# Shaping a minibinder for an iron-containing alcohol dehydrogenase

The target is an iron-containing alcohol dehydrogenase from Alphaproteobacteria, or possibly one domain of it. The site is a mostly helical surface that mixes hydrophobic, small polar and charged side chains.

Target sequence: MARKLASIIVFAAHIEYHLERALWVLEEIDPRGIRPTTDAKPISELIAMLASHAAGIADEKVRGLLETWCHAARSGFSLRHDIAHGVSLKMQTTLFFLRNPRWQGEVRKREFSKFHCDVSILEMIRASMATLLRIIGTISENKTRLADIANPLALSALREARSTLGEFADRFYNPTFEKY

Starting minibinder, 94 residues: MSEAERARSSGLYVAVDAYHTTKKNKVLLLHLKAKRAREGGDRDGERALVEEARETAKKAIETISELLPPDEAAPKPDELNDALNDFLDWAASG

This is the structural model for those sequences.
């Protein structure tokens, strides 16, 4: 159980690293020459930047790949936030992650959340995050590989990751959470 | 250029690996839903989920075998098959 939790956190960190680099590749930014627009952005804003880039792509396969990736990533980082910032409570084989509600002015920033999982749920989250990392890492390596990875199998894999992560995230999803 | 080299250069290997991983996850999710169905007394729903898991695994293996050259289909630890067998063992125990 603890090993899967650690893997989810490590994969999330690697996804964020590669997402930033993928945005540099796609926007043709040289981060060594100027401060990139991605600098110091929270993960939710980086995901939104990728989705915005995707919306301008004419190739339906590439657009669909990136949009699906962004959708799945939003769910994955919502779950990562519950794991990383929640107060954990273990009851036998089940972990609970509890988070107090938060406000920003008069607007509810975040509802009270309770996420619970066992080893199987953690494995499903871990493997879905690994899929997101595998794909974004390939894109961050070279822009020309985007066309190669935009194929029916990769899209099917991302749709399954979106569905799996969404299954666990949708019970406690709060749109204001994506600011982070 | 061999079929294996074309598959790697086209990104197919990355996609196939991702596809296999997510089909293992699908089997794990079906197992979770089947546990929920059993707890609720829905034995017909449980059996339907077991059969869906069998078909998911079968289709995934067939799809990969059709896309990869035989030398790239060499055995590795098969987490998909392990997930299916765990589910089937659980189903048989109840």
């Amino acid at each position: 159980m603890a090993r899967k939790l650690a893997s989810i956190i490590v994969f999330a960190a690697h996804i964020e690293y590669h997402l930033e680099r993928a945005l540099w590749v796609l926007e043709e930014i040289d981060p060594r020459g100027i401060r990139p627009t991605t600098d110091a952005k929270p993960i939710s804003e980086l995901i939104a930047m990728l989705a915005s880039h995707a919306a301008g792509i004419a190739d339906e396969k590439v657009r669909g790949l990136l949009e699906t990736w962004c959708h799945a990533a939003r769910s994955g980082f919502s779950l990562r936030h519950d794991i990383a910032h929640g107060v954990s409570l273990k009851m036998q084989t089940t972990l609970f992650f509890l988070r107090n509600p938060r406000w920003q002015g008069e607007v509810r920033k975040r509802e009270f959340s309770k996420f619970h999982c066992d080893v199987s749920i953690l494995e499903m989250i871990r493997a879905s995050m690994a899929t997101l990392l595998r794909i974004i890492g390939t894109i961050s390596e070279n822009k020309t590989r985007l066309a190669d990875i935009a194929n029916p199998l990769a899209l099917s894999a991302l749709r399954e990751a979106r569905s799996t992560l969404g299954e666990f995230a949708d019970r406690f999803y709060n749109p204001t959470f994506e600011k982070y | 250029m061999s079929e294996a080299e074309r598959a790697r250069s086209s990104g197919l290997y990355v996609a196939v690996d991702a596809y296999h991983t997510t089909k293992k996850n699908k089997v794990l999710l079906l197992h979770l839903k089947a546990k929920r169905a059993r707890e609720g007394g829905d034995r017909d729903g449980e059996r339907a989920l077991v059969e869906e898991a069998r078909e998911t695994a079968k289709k995934a293996i067939e799809t990969i075998s059709e896309l990869l050259p035989p030398d790239e289909a060499a055995p590795k630890p098969d987490e998909l098959n392990d997930a299916l067998n765990d589910f089937l063992d659980w189903a048989a125990s109840g």

All structures and binding effects described here come from computation, not from experiment.

Each round makes one or two changes to the reference, meaning the best design so far. Changed residues always belong to the binder, which meets the target mainly through its first helix.

## The middle of the first helix

Round 1 tries K23→R, replacing a lysine that forms a salt bridge with target E160. The change is predicted to be tolerated, and the starting design remains the reference. Arginine keeps the bridge and also rests against E160, so either positive side chain seems adequate.

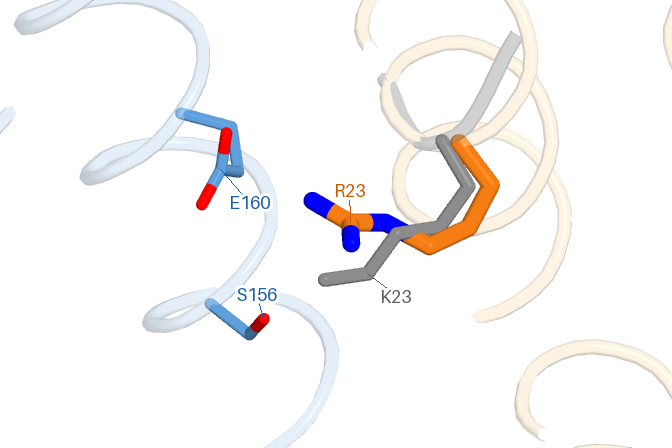
K23→R near target S156 and E160, with the old side chain in gray, the new one in orange and target residues in blue. These views use one predicted model apiece and draw its polar contacts as dashes; the discussion ignores those that don't recur across predictions.

Round 2 makes T22→E, where the threonine lies against target A157 and E160. This design is predicted to bind far more tightly and becomes the reference. Glutamate keeps those contacts, reaches target A161 and forms hydrogen bonds with target S128 and T131. Its length probably delivers the carboxylate to hydroxyl groups that threonine cannot bond with, a gain that seems to outweigh having acidic E160 nearby.

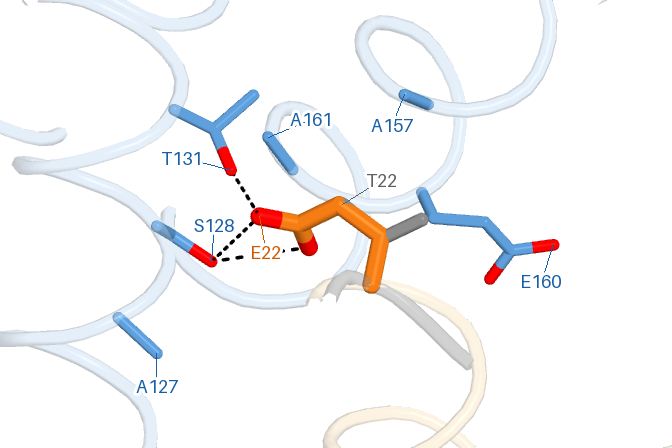
T22→E among target S128, T131, A157, E160 and A161.

In round 3, D17→S replaces an aspartate that touches target R134 and forms a salt bridge with it. The prediction is essentially unchanged, so D17 stays. Serine still contacts R134 without the charge pairing, which suggests that this bridge contributes little.

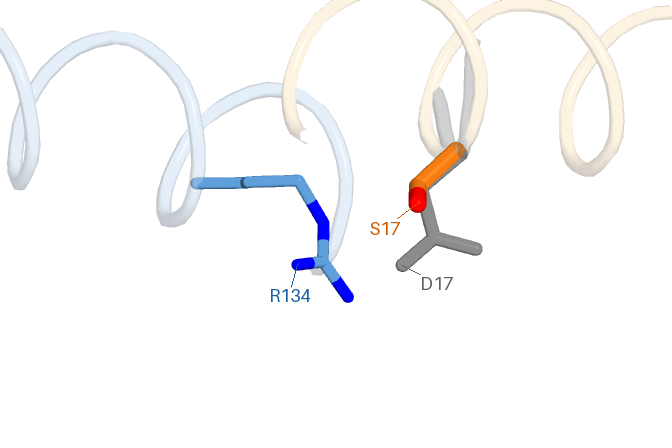
D17→S beside target R134.

Round 4 pairs K26→R with L28→I. The lysine only grazes target E160, while the leucine sits against target M124. The pair comes out level with the reference and is not kept. Both new side chains repeat the old contacts, as conservative swaps often do, although binder L32 loses touch with target F168.

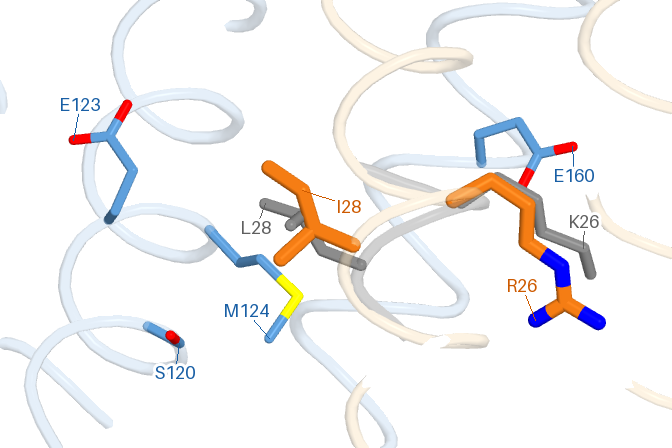
L28→I and K26→R with target E123, M124 and E160.

## Around target S128 and along the flanks

Round 5 combines S9→Q with E22→T. The serine has no steady target contact, and the glutamate is hydrogen-bonded to target S128 and T131. The design falls far behind in the prediction. Q9 finds no partner either, while T22 touches target T131, A157 and E160 without the hydrogen bonds. Elsewhere, the backbone of binder G11 gains a hydrogen bond to target N151, and binder E79 nears the like-charged target E123. Since round 2 isolated the opposite swap, losing E22 is the likely cause.

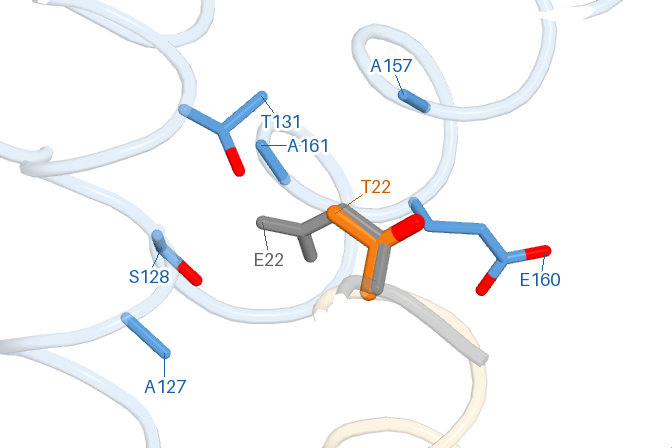
E22→T with target S128, T131, A157 and E160.

Round 6 tries A15→V, at an alanine touching target L153 and A154, along with E22→L, at the glutamate bonded to target S128 and T131. Together they are predicted to be severely damaging. No reliable bound arrangement emerges, so there are no new contacts to read. Leucine cannot make glutamate's hydrogen bonds and valine may crowd its neighbors, but the effects cannot be separated.

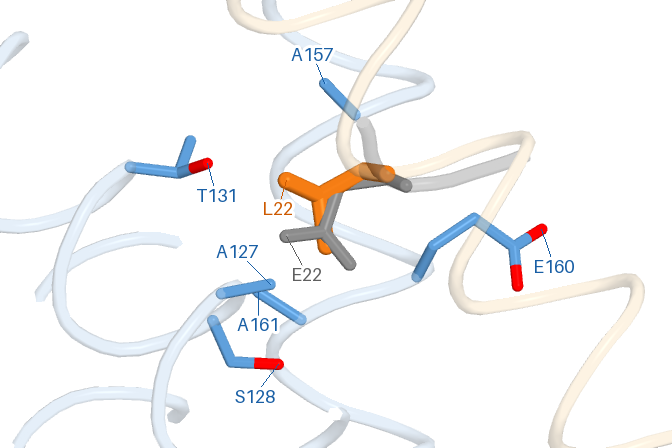
E22→L with target S128, T131 and A161.

In round 7, E22→R replaces the same glutamate, and L67→R replaces a second-helix leucine that leans on target L153. Predicted binding is far weaker, and the binder cannot be placed with confidence. A long positive side chain may fit poorly at position 22, and charge may be unwelcome beside hydrophobic L153.

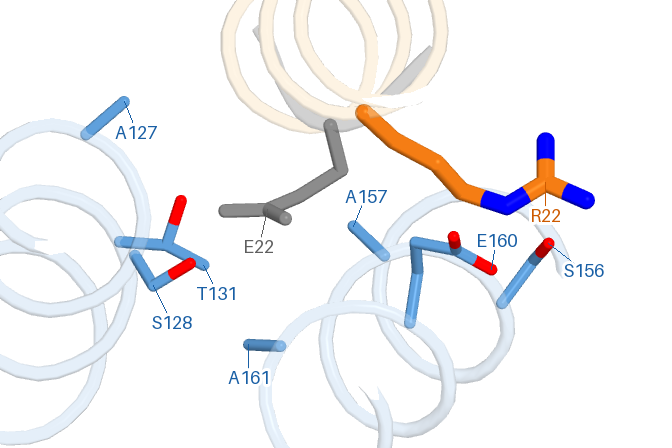
E22→R with target S128, T131, S156 and E160.

Round 8 brings G11→L and V16→F. The glycine skims target R145, D148, I149 and N151, and the valine just brushes target L153. The pair is expected to hurt. L11 now presses on D148 and I149, and F16 on L153, but binder V14 loses target I149 and binder A15 loses target A154. The extra bulk may prop this end of the helix away from the surface.

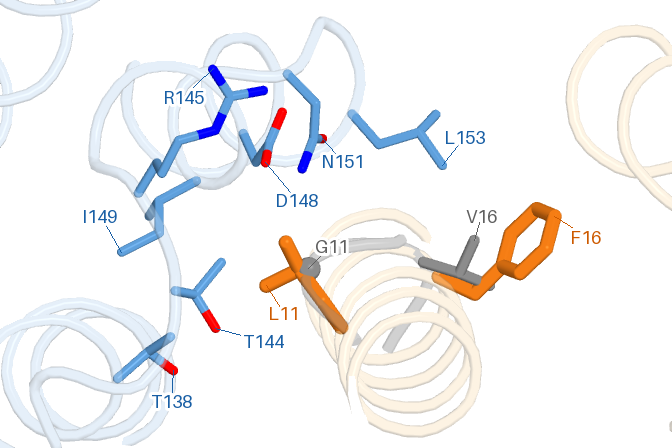
G11→L and V16→F near target D148, I149, N151 and L153.

Round 9 makes N25→D. The asparagine rests on target M124 and hydrogen-bonds to both its backbone and target S128. The variant is predicted to bind more weakly. Aspartate keeps the S128 bond but loses the backbone bond and puts negative charge near target E123. Binder V14, D17 and E22 also lose some packing. Asparagine's amide can donate a hydrogen bond and a carboxylate cannot, which together with the repulsion probably explains the loss.

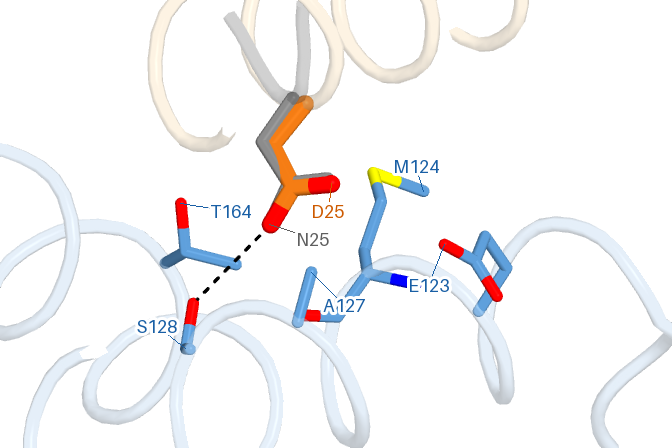
N25→D beside target E123, M124 and S128.

Round 10 joins Y19→F, at a tyrosine lying across target L153 and S156, with E22→D, at the partner of target S128 and T131. The result comes out far behind in the prediction, with no dependable model of the complex. Aspartate has glutamate's charge but is one carbon shorter, so it may fall short of the hydroxyls, though this round alone cannot assign blame.

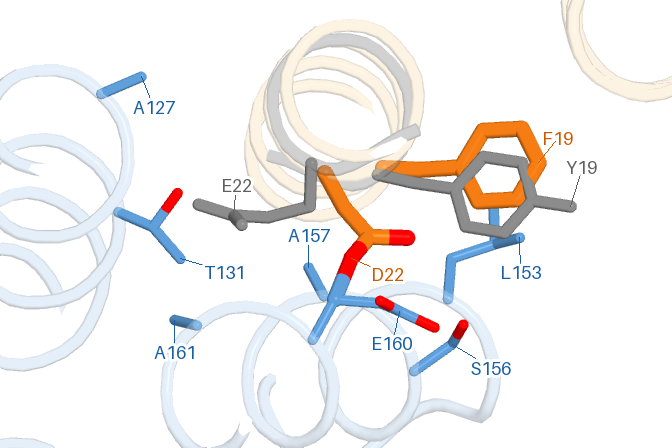
E22→D and Y19→F with target T131, L153, S156 and A157.

Round 11 tests E22→Y alone, again replacing the side chain that links target S128 and T131. It is expected to hurt badly, and the binder's placement becomes uncertain. Tyrosine can form hydrogen bonds, but its rigid ring is probably too large for this space.

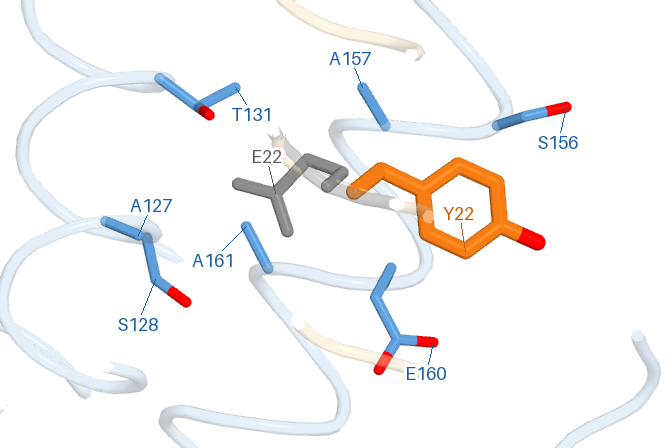
E22→Y among target S128, T131, A157 and A161.

## Beside target R134

Round 12 combines D17→S with T63→M. The aspartate pairs with target R134, and the second-helix threonine lightly touches target L153. Both changes together are predicted to be tolerated, leaving the reference as it is. S17 stays against R134 without a salt bridge, as in round 3, and M63 makes fuller contact with L153 for no apparent net gain.

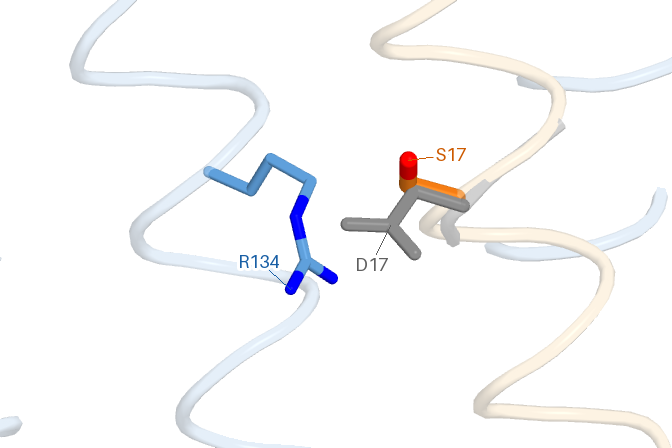
D17→S next to target R134.

Round 13 makes S9→I and V14→A. The serine has no lasting partner, whereas the valine nestles against target R134 and I149. The combination is predicted to be damaging. I9 remains out of steady contact and A14 scarcely reaches R134, while binder A15 and D17 lose packing against target A154 and R134, respectively. Losing valine's bulk is the more plausible cause, although it is not tested alone.

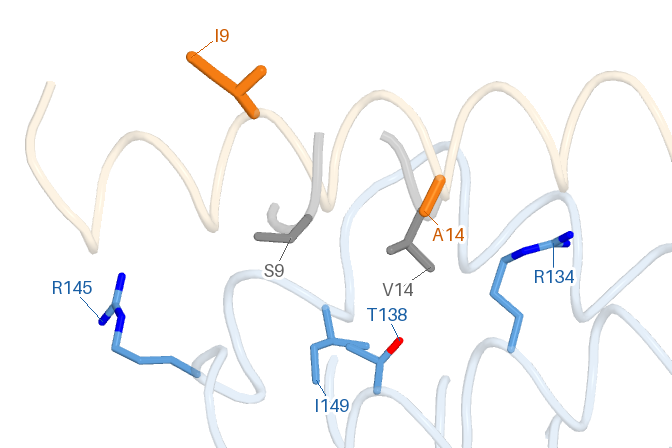
V14→A and S9→I with target R134, T138, R145 and I149.

## Target M124 and the edges of the site

Round 14 tries L28→K, at the leucine touching target M124, with P77→A, at a third-helix proline that has no steady target contact. The pair is predicted to be advantageous, and both changes join E22 in the new reference. K28 still lies against M124, and binder L29 gains contact with target F168. Binder K24 loses its salt bridge to target E123 but also escapes the like charge of target R126. Lysine may suit this partly acidic neighborhood, or alanine may steady the third helix. The contacts do not settle which matters.

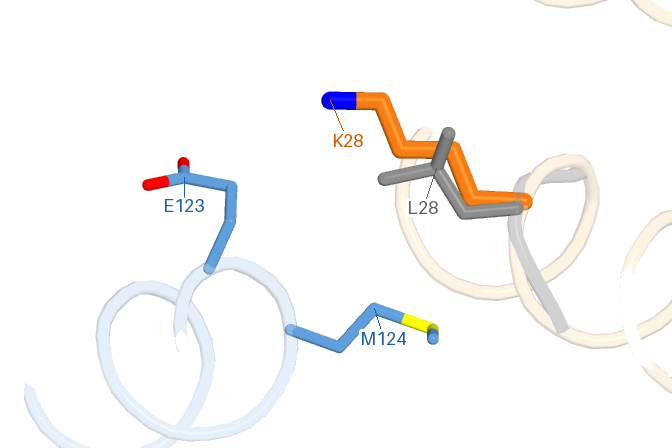
L28→K beside target E123 and M124.

Round 15 pairs Y19→F with R36→E. The tyrosine covers target L153 and S156, and in this reference the arginine forms a salt bridge with target E167. Predicted binding hardly moves, and neither change is kept. F19 preserves the ring's contacts, while E36 pairs with target R171 instead. The tyrosine hydroxyl looks dispensable, which points to E22→D as the main problem in round 10.

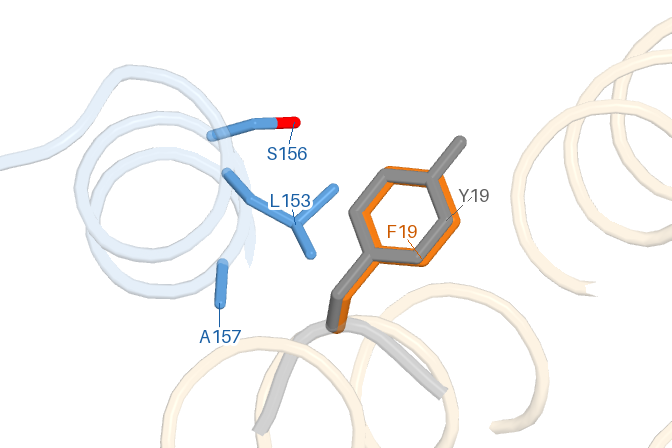
Y19→F against target L153, S156 and A157.

Round 16 makes V16→L and T21→L, at residues touching target L153 and A127, respectively. The design comes out even in the prediction, so the reference stands. Each leucine keeps its predecessor's partner, and the added bulk appears to bring nothing further.

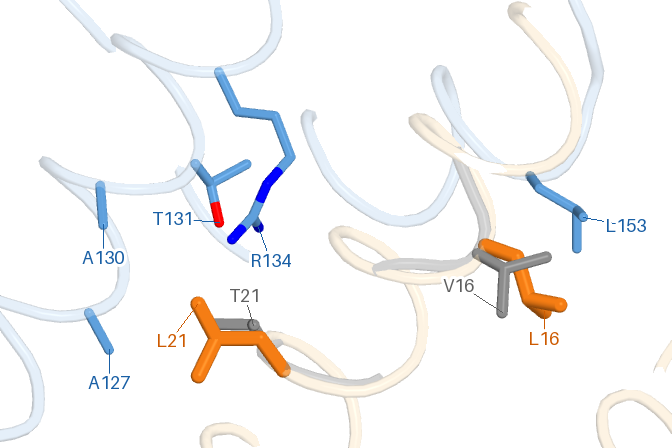
T21→L and V16→L with target A127, T131 and L153.

## What the target wants from a binder

The best design is the one from round 14, carrying T22→E, L28→K and P77→A. It is predicted to bind far more tightly than the starting design, with a confidently modelled interface.

Final sequence: MSEAERARSSGLYVAVDAYHTEKKNKVKLLHLKAKRAREGGDRDGERALVEEARETAKKAIETISELLPPDEAAPKADELNDALNDFLDWAASG

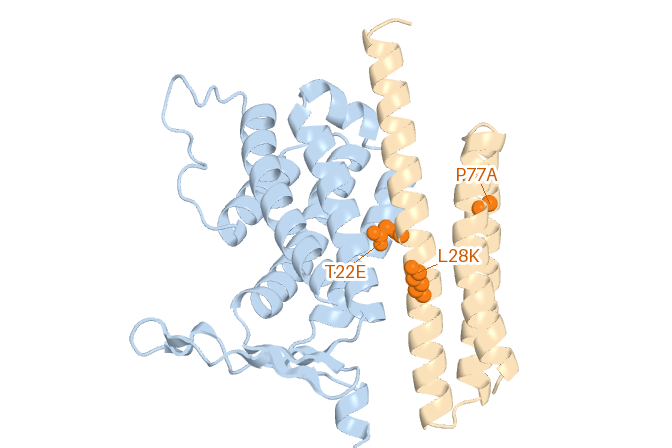
The whole final complex, with the target in pale blue, the binder in pale orange and side chains that differ from the start as orange spheres.

Above all, the predictions favor glutamate at binder position 22, where it hydrogen-bonds to target S128 and T131 and, in the final model, to the backbone of target A161. Length and chemistry both seem to matter. Designs with threonine, leucine, arginine, aspartate or tyrosine there all fall far behind, though only threonine and tyrosine are compared without a second change. One helical turn away, position 25 favors asparagine's neutral amide, which bonds to the backbone of target M124, over a negative charge near target E123.

Around this polar center, the predictions favor keeping the close hydrophobic fit: binder V14 against target R134 and I149, binder A15, L67 and an aromatic ring at 19 against target L153, and binder L29 and L32 against target F168. The evidence here is less direct, coming from paired changes or contacts alone. It argues against shrinking V14 or enlarging positions 11 and 16 together. K28 and A77 are favored as a pair.

The binder's salt bridges look more flexible, with the changes tried at 17, 23 and 36 predicted to be tolerated. Extra bulk at 21 or 63 shows no predicted benefit in the pairs tested. What the predictions reward most is a polar side chain of suitable reach, placed beside target S128 and T131.